Fitting an antibody to the laf2 SWIRM domain

This site on the SWIRM domain of Schizosaccharomyces pombe laf2 mixes leucines and a tyrosine with acidic and basic side chains. An antibody Fv must cover the greasy parts while compensating any charges it takes out of water. All structures and changes in binding here are predicted, not measured.

Target: LKAEWKGPPLDLSDDPYRDLLHPAELHLASTLRLPCLIYLDNKKRIFAEWHHRRQQGLTFRKTDAQRASRVDVNKASRLWKAFHEVGFFDD

Starting antibody: VH: EVQLVQSGAEVKKPGASVKVSCKASGYTFTDNLMHWVRQAPGQGLEWIGGITPSTGGSVYRRKFQGRVTMTADTSTSTVYMELSSLRSEDTAVYYCARGIDIFDADVWGQGTLVTVSS VL: DVQVTQSPSSLSASVGDRVTITCRSSQSTQSYDGIQLLSWYLHKPGKAPQLLIYEASKRASGVPDRFSGSGSGTDFTLTISSLQPEDFATYYCMQADDTGWTFGQGTKVEIK

Predicted starting complex, target first:
């Protein structure tokens, strides 16, 4: 899971929910300056939308992830890209 | 249909440990967080903590830190909660609950009564 | 530590009555995006809790229209517009935040 963002990463070392994230996810959330709670919520929203569109035989695009998300559309785009590039939306 | 089925009632002495199981079915086990909540007699609901089944990563309410361990077995779609150093005030019905996300739970197990008595 | 207080602690009402339960949190429930992290649960003796309302005002799947939620910040309300016989239960609000889930003490609704 890789992303780039302007500005410094968010320090998540004291985030009360950090242990619910895989280490790669913690890095992604830190890079995008998302608290762990917000990352988990938006991951769930994006994957729920992907599952819904897959069930209907529809493609899953960056704009679909942006509409499902509750974060900045640029952060939603970076989440989608990070997940897409490692194959999470294949098949 | 989504179901969470918990292990049966337990009677324990103070100082012992209890391990309650919660078997999930009807959904992809690793898609959701699992939470544990308890209710002591005459009391309200109390959150104990939650677990990410795919990694085993867990967070616990501070009150339970050091006494509770949550684990998951993806091969059997089962989450476990172990509470150690039991006291009489740990007598409660313990529920597992599937998280919609970190904020809410939509499906709950039937509950497991744990009685701690001397 | 977050404190979540419901009012009243119990009430008696007749079938058909409008029932209002309030929930007050010592800490704002707003999330990153203005979403209210406050939910309402129904709990009957011998049964598992049931989600009624999430994000302060959204009805969970299968929950009848007579249940509605409102409020923001620290003050929230659950309304049952026309109480039915099956609505005897204890109702809990729950705030999710940095410390986990904090339930209110519960409101027991009894029939007159």
């Amino acid at each position: 899971l890789k992303a780039e963002w302007k500005g410094p990463p968010l320090d998540l070392s004291d985030d009360p929910y950090r242990d619910l994230l895989h280490p790669a996810e913690l890095h992604l959330a830190s890079t995008l300056r998302l608290p762990c709670l917000i990352y988990l919520d938006n991951k769930k929203r994006i994957f729920a939308e992907w599952h819904h569109r897959r069930q209907q035989g529809l493609t899953f695009r960056k704009t679909d992830a942006q509409r499902a998300s509750r974060v900045d559309v640029n952060k939603a785009s970076r989440l989608w890209k990070a997940f897409h590039e490692v194959g999470f939306f294949d098949d | 249909e989504v179901q969470l089925v918990q292990s049966g009632a337990e009677v324990k002495k103070p100082g012992a440990s209890v391990k309650v199981s919660c078997k999930a079915s009807g959904y992809t086990f690793t898609d959701n967080l699992m939470h544990w909540v308890r209710q002591a007699p005459g009391q309200g609901l109390e959150w104990i903590g939650g677990i990410t089944p795919s990694t085993g990563g867990s967070v616990y309410r501070r009150k339970f830190q050091g006494r509770v361990t949550m684990t998951a077995d993806t091969s059997t779609s089962t989450v476990y909660m172990e509470l150690s150093s039991l006291r009489s005030e740990d007598t409660a019905v313990y529920y597992c609950a599937r998280g919609i996300d970190i904020f809410d739970a939509d499906v709950w197990g039937q509950g497991t009564l744990v009685t701690v008595s001397s | 530590d977050v404190q979540v207080t419901q009012s009243p602690s119990s009430l008696s009402a007749s079938v058909g009555d409008r029932v209002t339960i309030t929930c007050r949190s010592s800490q704002s429930t707003q999330s990153y995006d203005g979403i209210q992290l406050l939910s309402w649960y129904l709990h009957k003796p011998g049964k598992a809790p049931q989600l009624l309302i999430y994000e302060a005002s959204k009805r969970a799947s299968g929950v009848p229209d007579r249940f509605s939620g409102s409020g923001s910040g620290t003050d929230f309300t659950l309304t049952i517009s026309s109480l039915q016989p099956e609505d005897f239960a204890t109702y809990y609000c729950m705030q999710a935040d940095d410390t986990g889930w904090t339930f209110g003490q519960g409101t027991k609704v009894e029939i007159k």

Numbering is sequential along each chain. Antibody residues carry H: (heavy) or L: (light), and unprefixed residues are the target's. Each mutant is compared with the parent sequence, the best design up to that point.

H:I102 in CDR-H3 rests against Y17 and L37. What does I to P at position H:102 do?

Prediction: A loss of predicted binding. The mutant cannot be placed reliably on the target, but proline may shrink the hydrophobic contact or distort the loop.

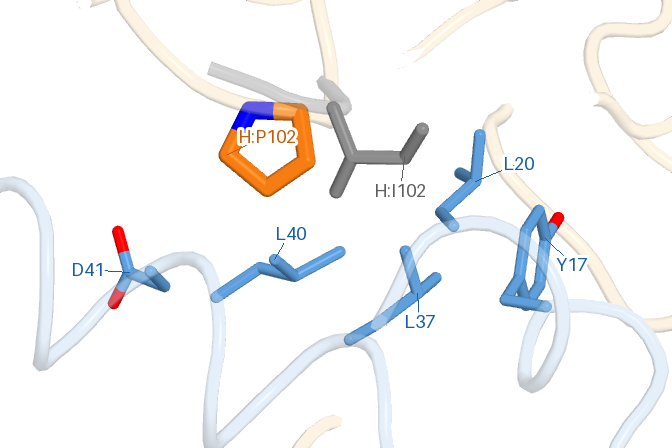
I to P at position H:102, with the old side chain gray, the new one orange, and target residues including Y17 and L37 blue. Dashes in these pictures mark polar contacts in a single prediction; the text counts only contacts that most of the models share.

L:L37 in CDR-L1 grazes the target's own L37. How does L to Y at position L:37 fare?

Prediction: The mutation is predicted to be damaging. No dependable model of the complex is available to explain why.

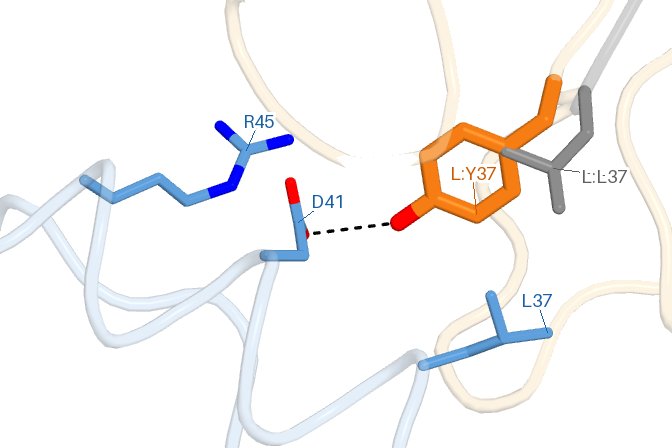
L to Y at position L:37, near target L37, D41 and R45.

L:D98 in CDR-L3 brushes P16 and Y17. What follows from D to F at position L:98?

Prediction: Predicted binding is essentially unchanged, and the parent sequence stays. The ring's placement is uncertain, but the acid seems dispensable.

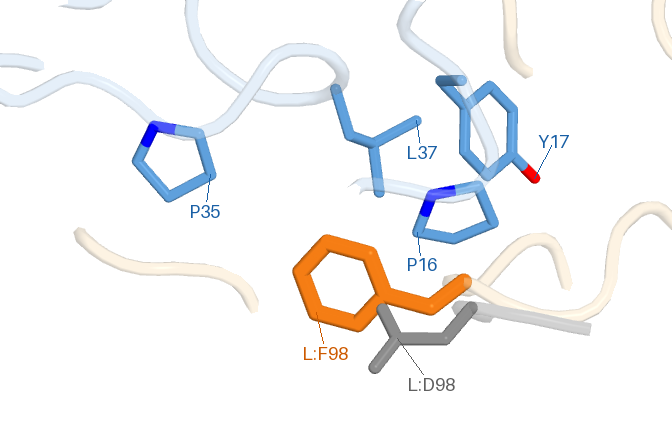
D to F at position L:98, near P16 and Y17.

H:T52 in CDR-H2 lies against L20 and hydrogen bonds to its backbone. What about T to F at position H:52?

Prediction: A predicted loss, with no trustworthy structure. Phenylalanine lacks the bonding hydroxyl, which may account for it.

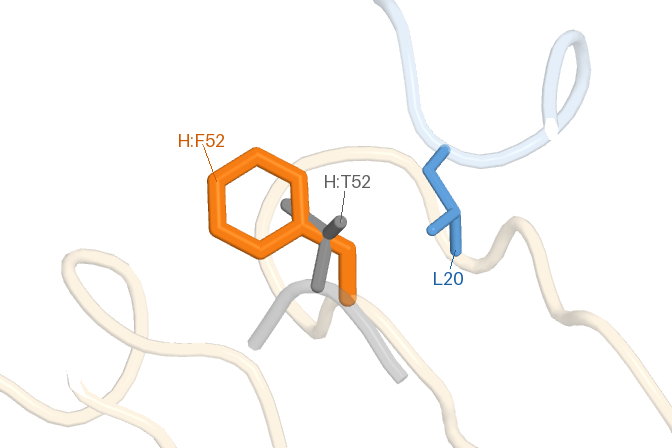
T to F at position H:52, beside L20.

H:G50 in CDR-H2 scarcely reaches L20. What does G to V at position H:50 do?

Prediction: A large predicted gain, and this mutant becomes the parent sequence. Valine settles against L20, probably filling space that glycine leaves empty. Burying that hydrophobic surface apparently outweighs the loss of a salt bridge between L:E55 and R70.

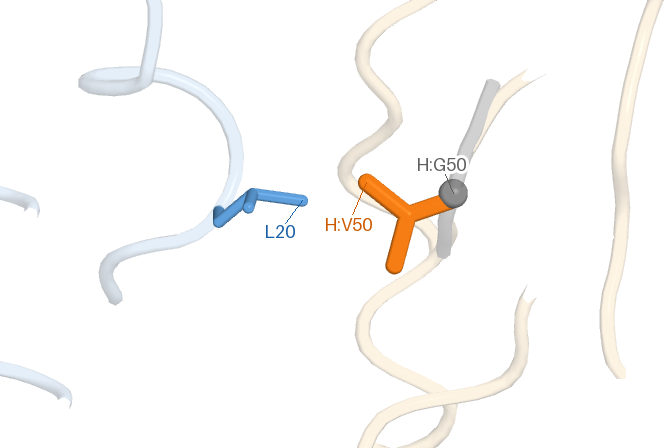
G to V at position H:50, beside L20.

H:N32 in CDR-H1 has no lasting target contact, while L:D97 in CDR-L3 makes a backbone hydrogen bond to Y17. What comes of N to H at position H:32 with D to S at position L:97?

Prediction: Predicted binding is improved, and both mutations are kept. Serine retains the backbone bond, histidine has no steady partner in this model, and L:Y32 gains contact with D41. Removing an acid might help, but the contacts do not show which mutation matters.

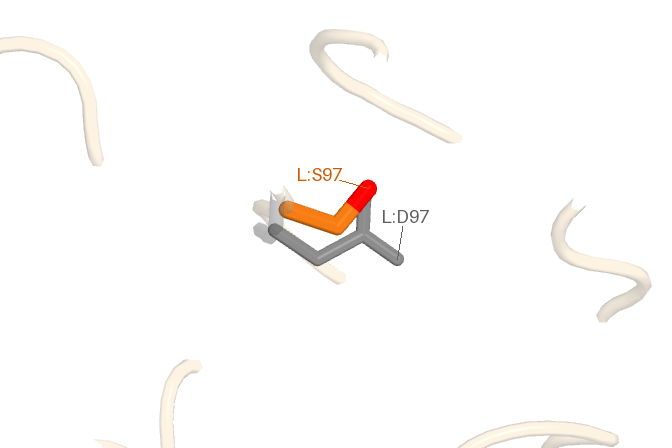
D to S at position L:97, with no target residue close enough to draw.

H:L33 in CDR-H1 now only skims L20. How does L to S at position H:33 fare?

Prediction: It is predicted to be very harmful. Serine makes no stable contact. Despite new backbone bonds elsewhere, H:I102 leaves Y17 and L:Y32 loses a hydrogen bond to D41. Leucine may support the surrounding loops more than it grips the target.

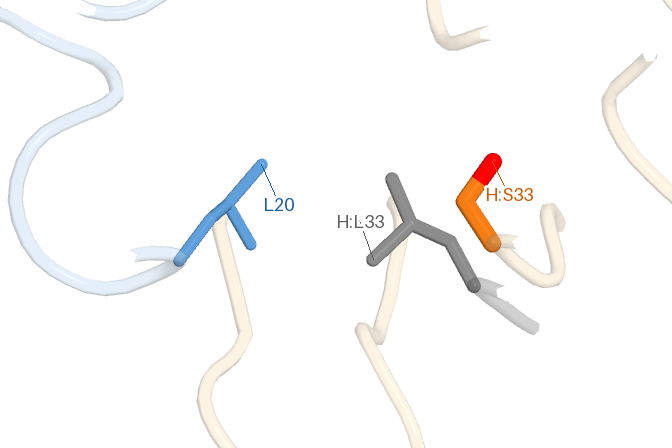
L to S at position H:33, near L20.

L:T99 in CDR-L3 lightly touches Y17. What happens with T to L at position L:99?

Prediction: Predicted binding is probably reduced. Leucine engages Y17 no better, L:Y32 loses its hydrogen bonds to D41 and N42, and L:D33 approaches the similarly charged D41. Any cost appears indirect.

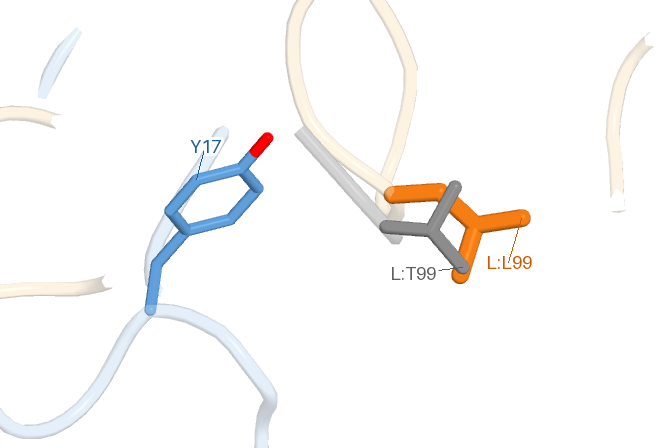
T to L at position L:99, near Y17.

H:I102 now contacts Y17, L37 and L40. What is the effect of I to V at position H:102?

Prediction: Probably a predicted loss. Valine keeps both leucines but loses Y17, and the L:Y32 bonds to D41 and N42 disappear. As with proline, a shorter reach may fill this space less well.

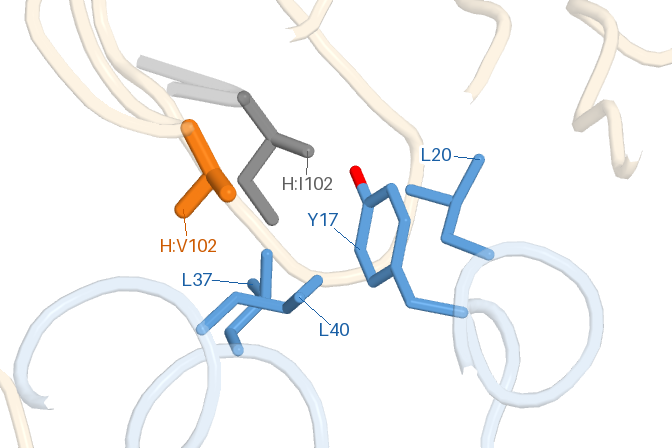
I to V at position H:102, among Y17, L20, L37 and L40.

H:D101 in CDR-H3 lies against K44 and close to D41. What does D to T at position H:101 do?

Prediction: It is predicted to be advantageous and joins the parent sequence. H:T101 and H:G99 make backbone hydrogen bonds to K44, while H:I102 trades Y17 for D41 and K44. A neutral side chain likely relieves repulsion from D41, letting the loop settle against the helix.

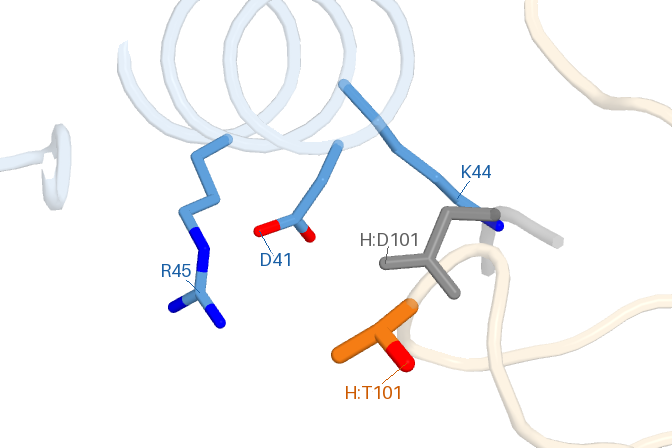
D to T at position H:101, near D41, K44 and R45, with the old binder laid onto the new pose.

L:Y32 in CDR-L1 touches I38, R70 and V71 and hydrogen bonds to D41 and N42. What about Y to D at position L:32?

Prediction: Predicted binding is reduced. Aspartate retains only I38, and neighboring L:D33 gives up a salt bridge with R70 and nears D41. The short acid presumably cannot replace a ring that offers both a broad surface and a distant hydroxyl.

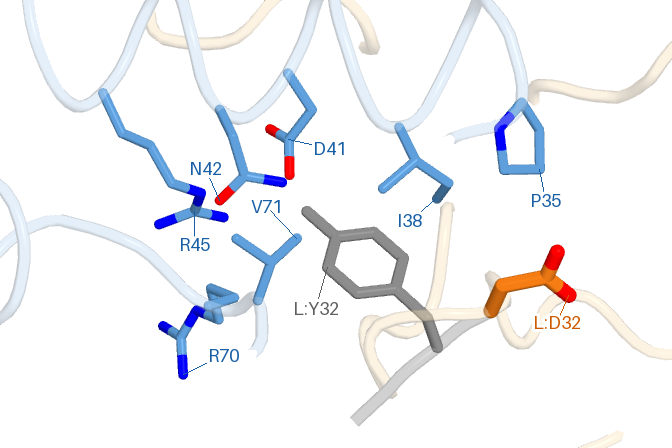
Y to D at position L:32, among I38, D41, N42, R70 and V71.

H:D31 in CDR-H1 hydrogen bonds to H51, and L:D33 in CDR-L1 pairs with R70. What follows from D to S at position H:31 with D to N at position L:33?

Prediction: The pair is predicted to be tolerated, but is not adopted. Serine makes a backbone hydrogen bond to K44, and asparagine bonds to the backbone of R70. The new polar contacts may roughly repay those lost.

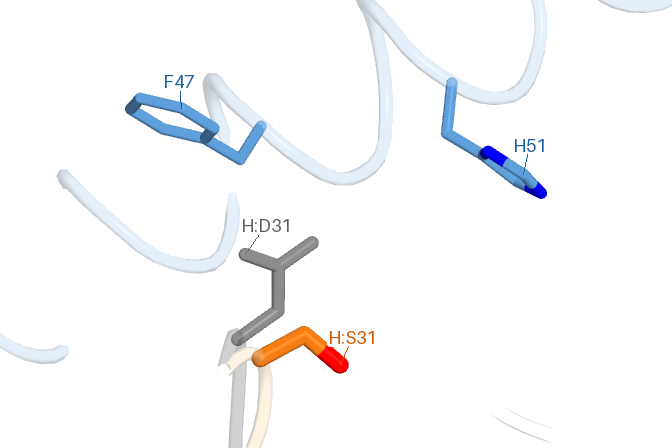
D to S at position H:31, near F47 and H51.

H:I102 meets L37, L40, D41 and K44, while H:F103 covers L37 and D41. How does I to L at position H:102 fare with F to T at position H:103?

Prediction: A large predicted loss. Leucine reaches Y17, L20, L37 and L40, but threonine holds nothing steadily. Losing the aromatic cover is a plausible cause, though the two mutations' effects cannot be separated.

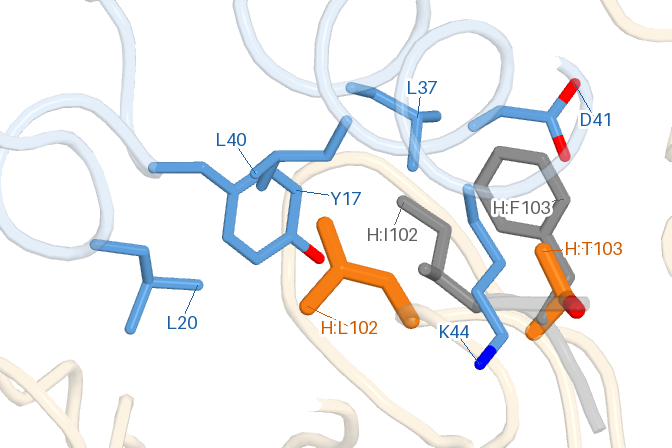
I to L at position H:102 and F to T at position H:103, near L37, L40 and D41.

L:D98 now rests on P16. What does D to N at position L:98 do?

Prediction: It is predicted to be harmless, and the parent sequence stays. Asparagine keeps the P16 contact, again suggesting that charge matters little here.

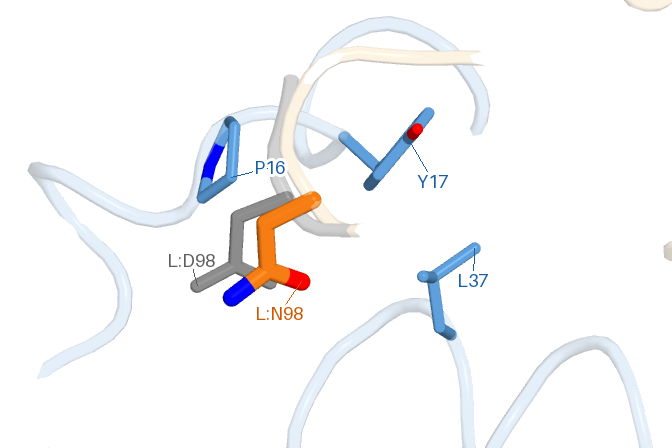
D to N at position L:98, near P16, Y17 and L37.

H:V59 in CDR-H2 sits against Y17 and L20. What happens with V to Q at position H:59?

Prediction: The change is predicted to be damaging. Glutamine only brushes P16, Y17 and L20, and L:G100 loses its backbone bond to Y17. A flexible polar chain probably suits this greasy patch less than compact valine does.

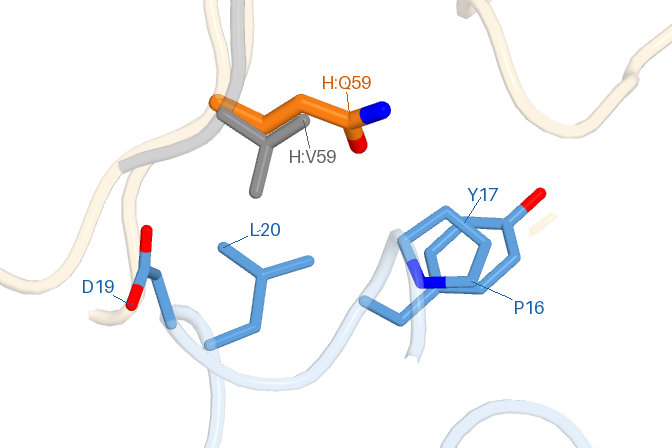
V to Q at position H:59, near P16, Y17 and L20.

With L:D33 paired to R70 and L:D98 on P16, what comes of D to N at position L:33 plus D to Y at position L:98?

Prediction: Predicted binding is about unchanged, and neither is kept. Asparagine bonds to the R70 backbone. Tyrosine touches P16, Y17 and L37 and makes a backbone bond to Y17 as L:S97 loses its own, so the exchanges may cancel.

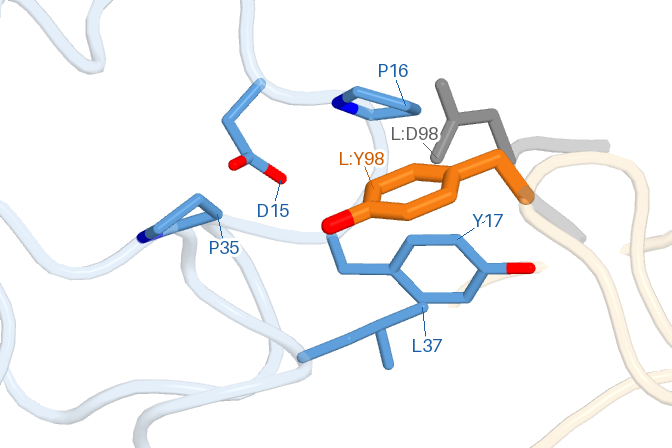
D to Y at position L:98, near P16, Y17 and L37.

H:I100 in CDR-H3 makes glancing contact with K44. What about I to Q at position H:100?

Prediction: A slight predicted loss. Glutamine is equally peripheral, but H:G99 and H:I102 lose hold of K44, hinting at a small shift in the loop.

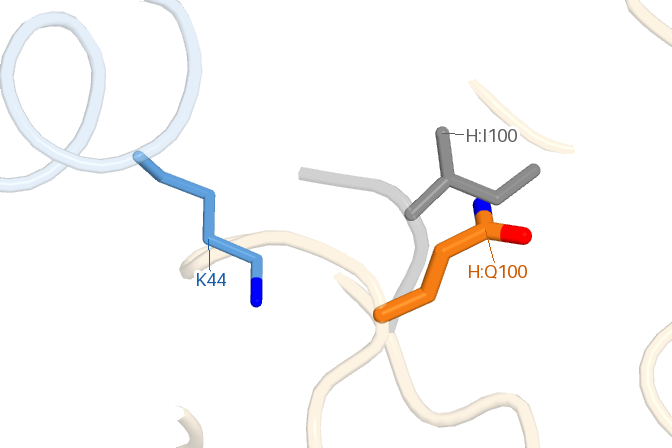
I to Q at position H:100, near K44.

H:L33 grazes L20, while H:T52 both touches it and bonds to its backbone. What follows from L to A at position H:33 with T to V at position H:52?

Prediction: Together they are predicted to be harmful. Alanine has no lasting contact, and valine touches L20 without the hydrogen bond, which H:T55 takes up. Both mutations may contribute, given the earlier losses at these positions.

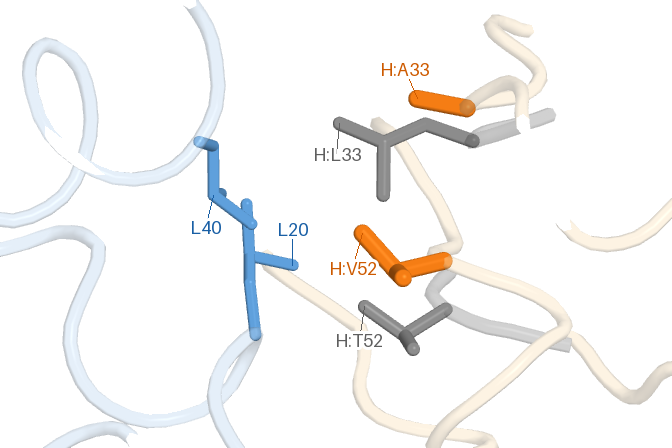
L to A at position H:33 and T to V at position H:52, near L20 and L40.

H:H32 now leans on K44 and hydrogen bonds to it, and H:V50 meets L20. How does H to Q at position H:32 fare with V to M at position H:50?

Prediction: Predicted binding is reduced. Glutamine keeps the bond but not the packing. Methionine reaches Y17 and L20, while H:T52 loses its packing against L20. Either the missing ring or crowding by methionine could be responsible.

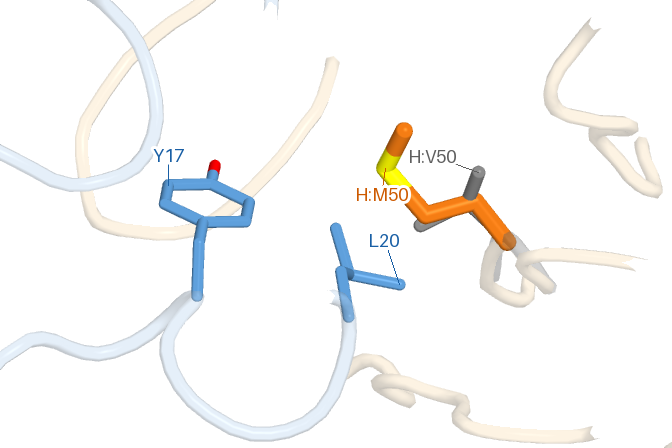
V to M at position H:50, near Y17 and L20.

The best design overall carries N to H at position H:32, G to V at position H:50, D to T at position H:101 and D to S at position L:97. Its interface is modelled with confidence, and its predicted binding is greatly improved over the start.

Final antibody: VH: EVQLVQSGAEVKKPGASVKVSCKASGYTFTDHLMHWVRQAPGQGLEWIGVITPSTGGSVYRRKFQGRVTMTADTSTSTVYMELSSLRSEDTAVYYCARGITIFDADVWGQGTLVTVSS VL: DVQVTQSPSSLSASVGDRVTITCRSSQSTQSYDGIQLLSWYLHKPGKAPQLLIYEASKRASGVPDRFSGSGSGTDFTLTISSLQPEDFATYYCMQASDTGWTFGQGTKVEIK

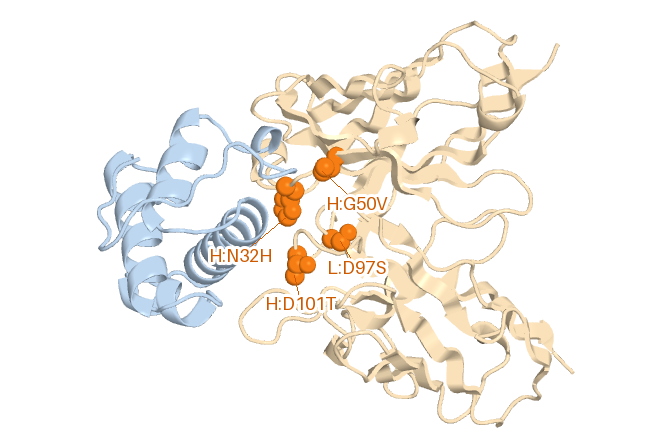
The final complex, with the target pale blue, the antibody pale orange and the side chains that differ from the start as orange spheres.

The predictions favor compact hydrophobic side chains around Y17 and L20, namely valine at H:50 and H:59, with threonine at H:52 to bond to the L20 backbone. Along the helix from L37 to K44, they favor isoleucine at H:102, neutral threonine at H:101, tyrosine at L:32 and, on evidence from a paired mutation only, phenylalanine at H:103. Leucine at H:33 is worth keeping despite its scant contact, whereas L:98 accepts varied side chains.

They argue against placing an acid beside D41, trimming the large side chains at H:33 and L:32, and putting a polar residue at H:59. Extra contacts at the rim need not improve predicted binding. The clearest predicted gains come with filling space beside L20 and removing a like charge near D41.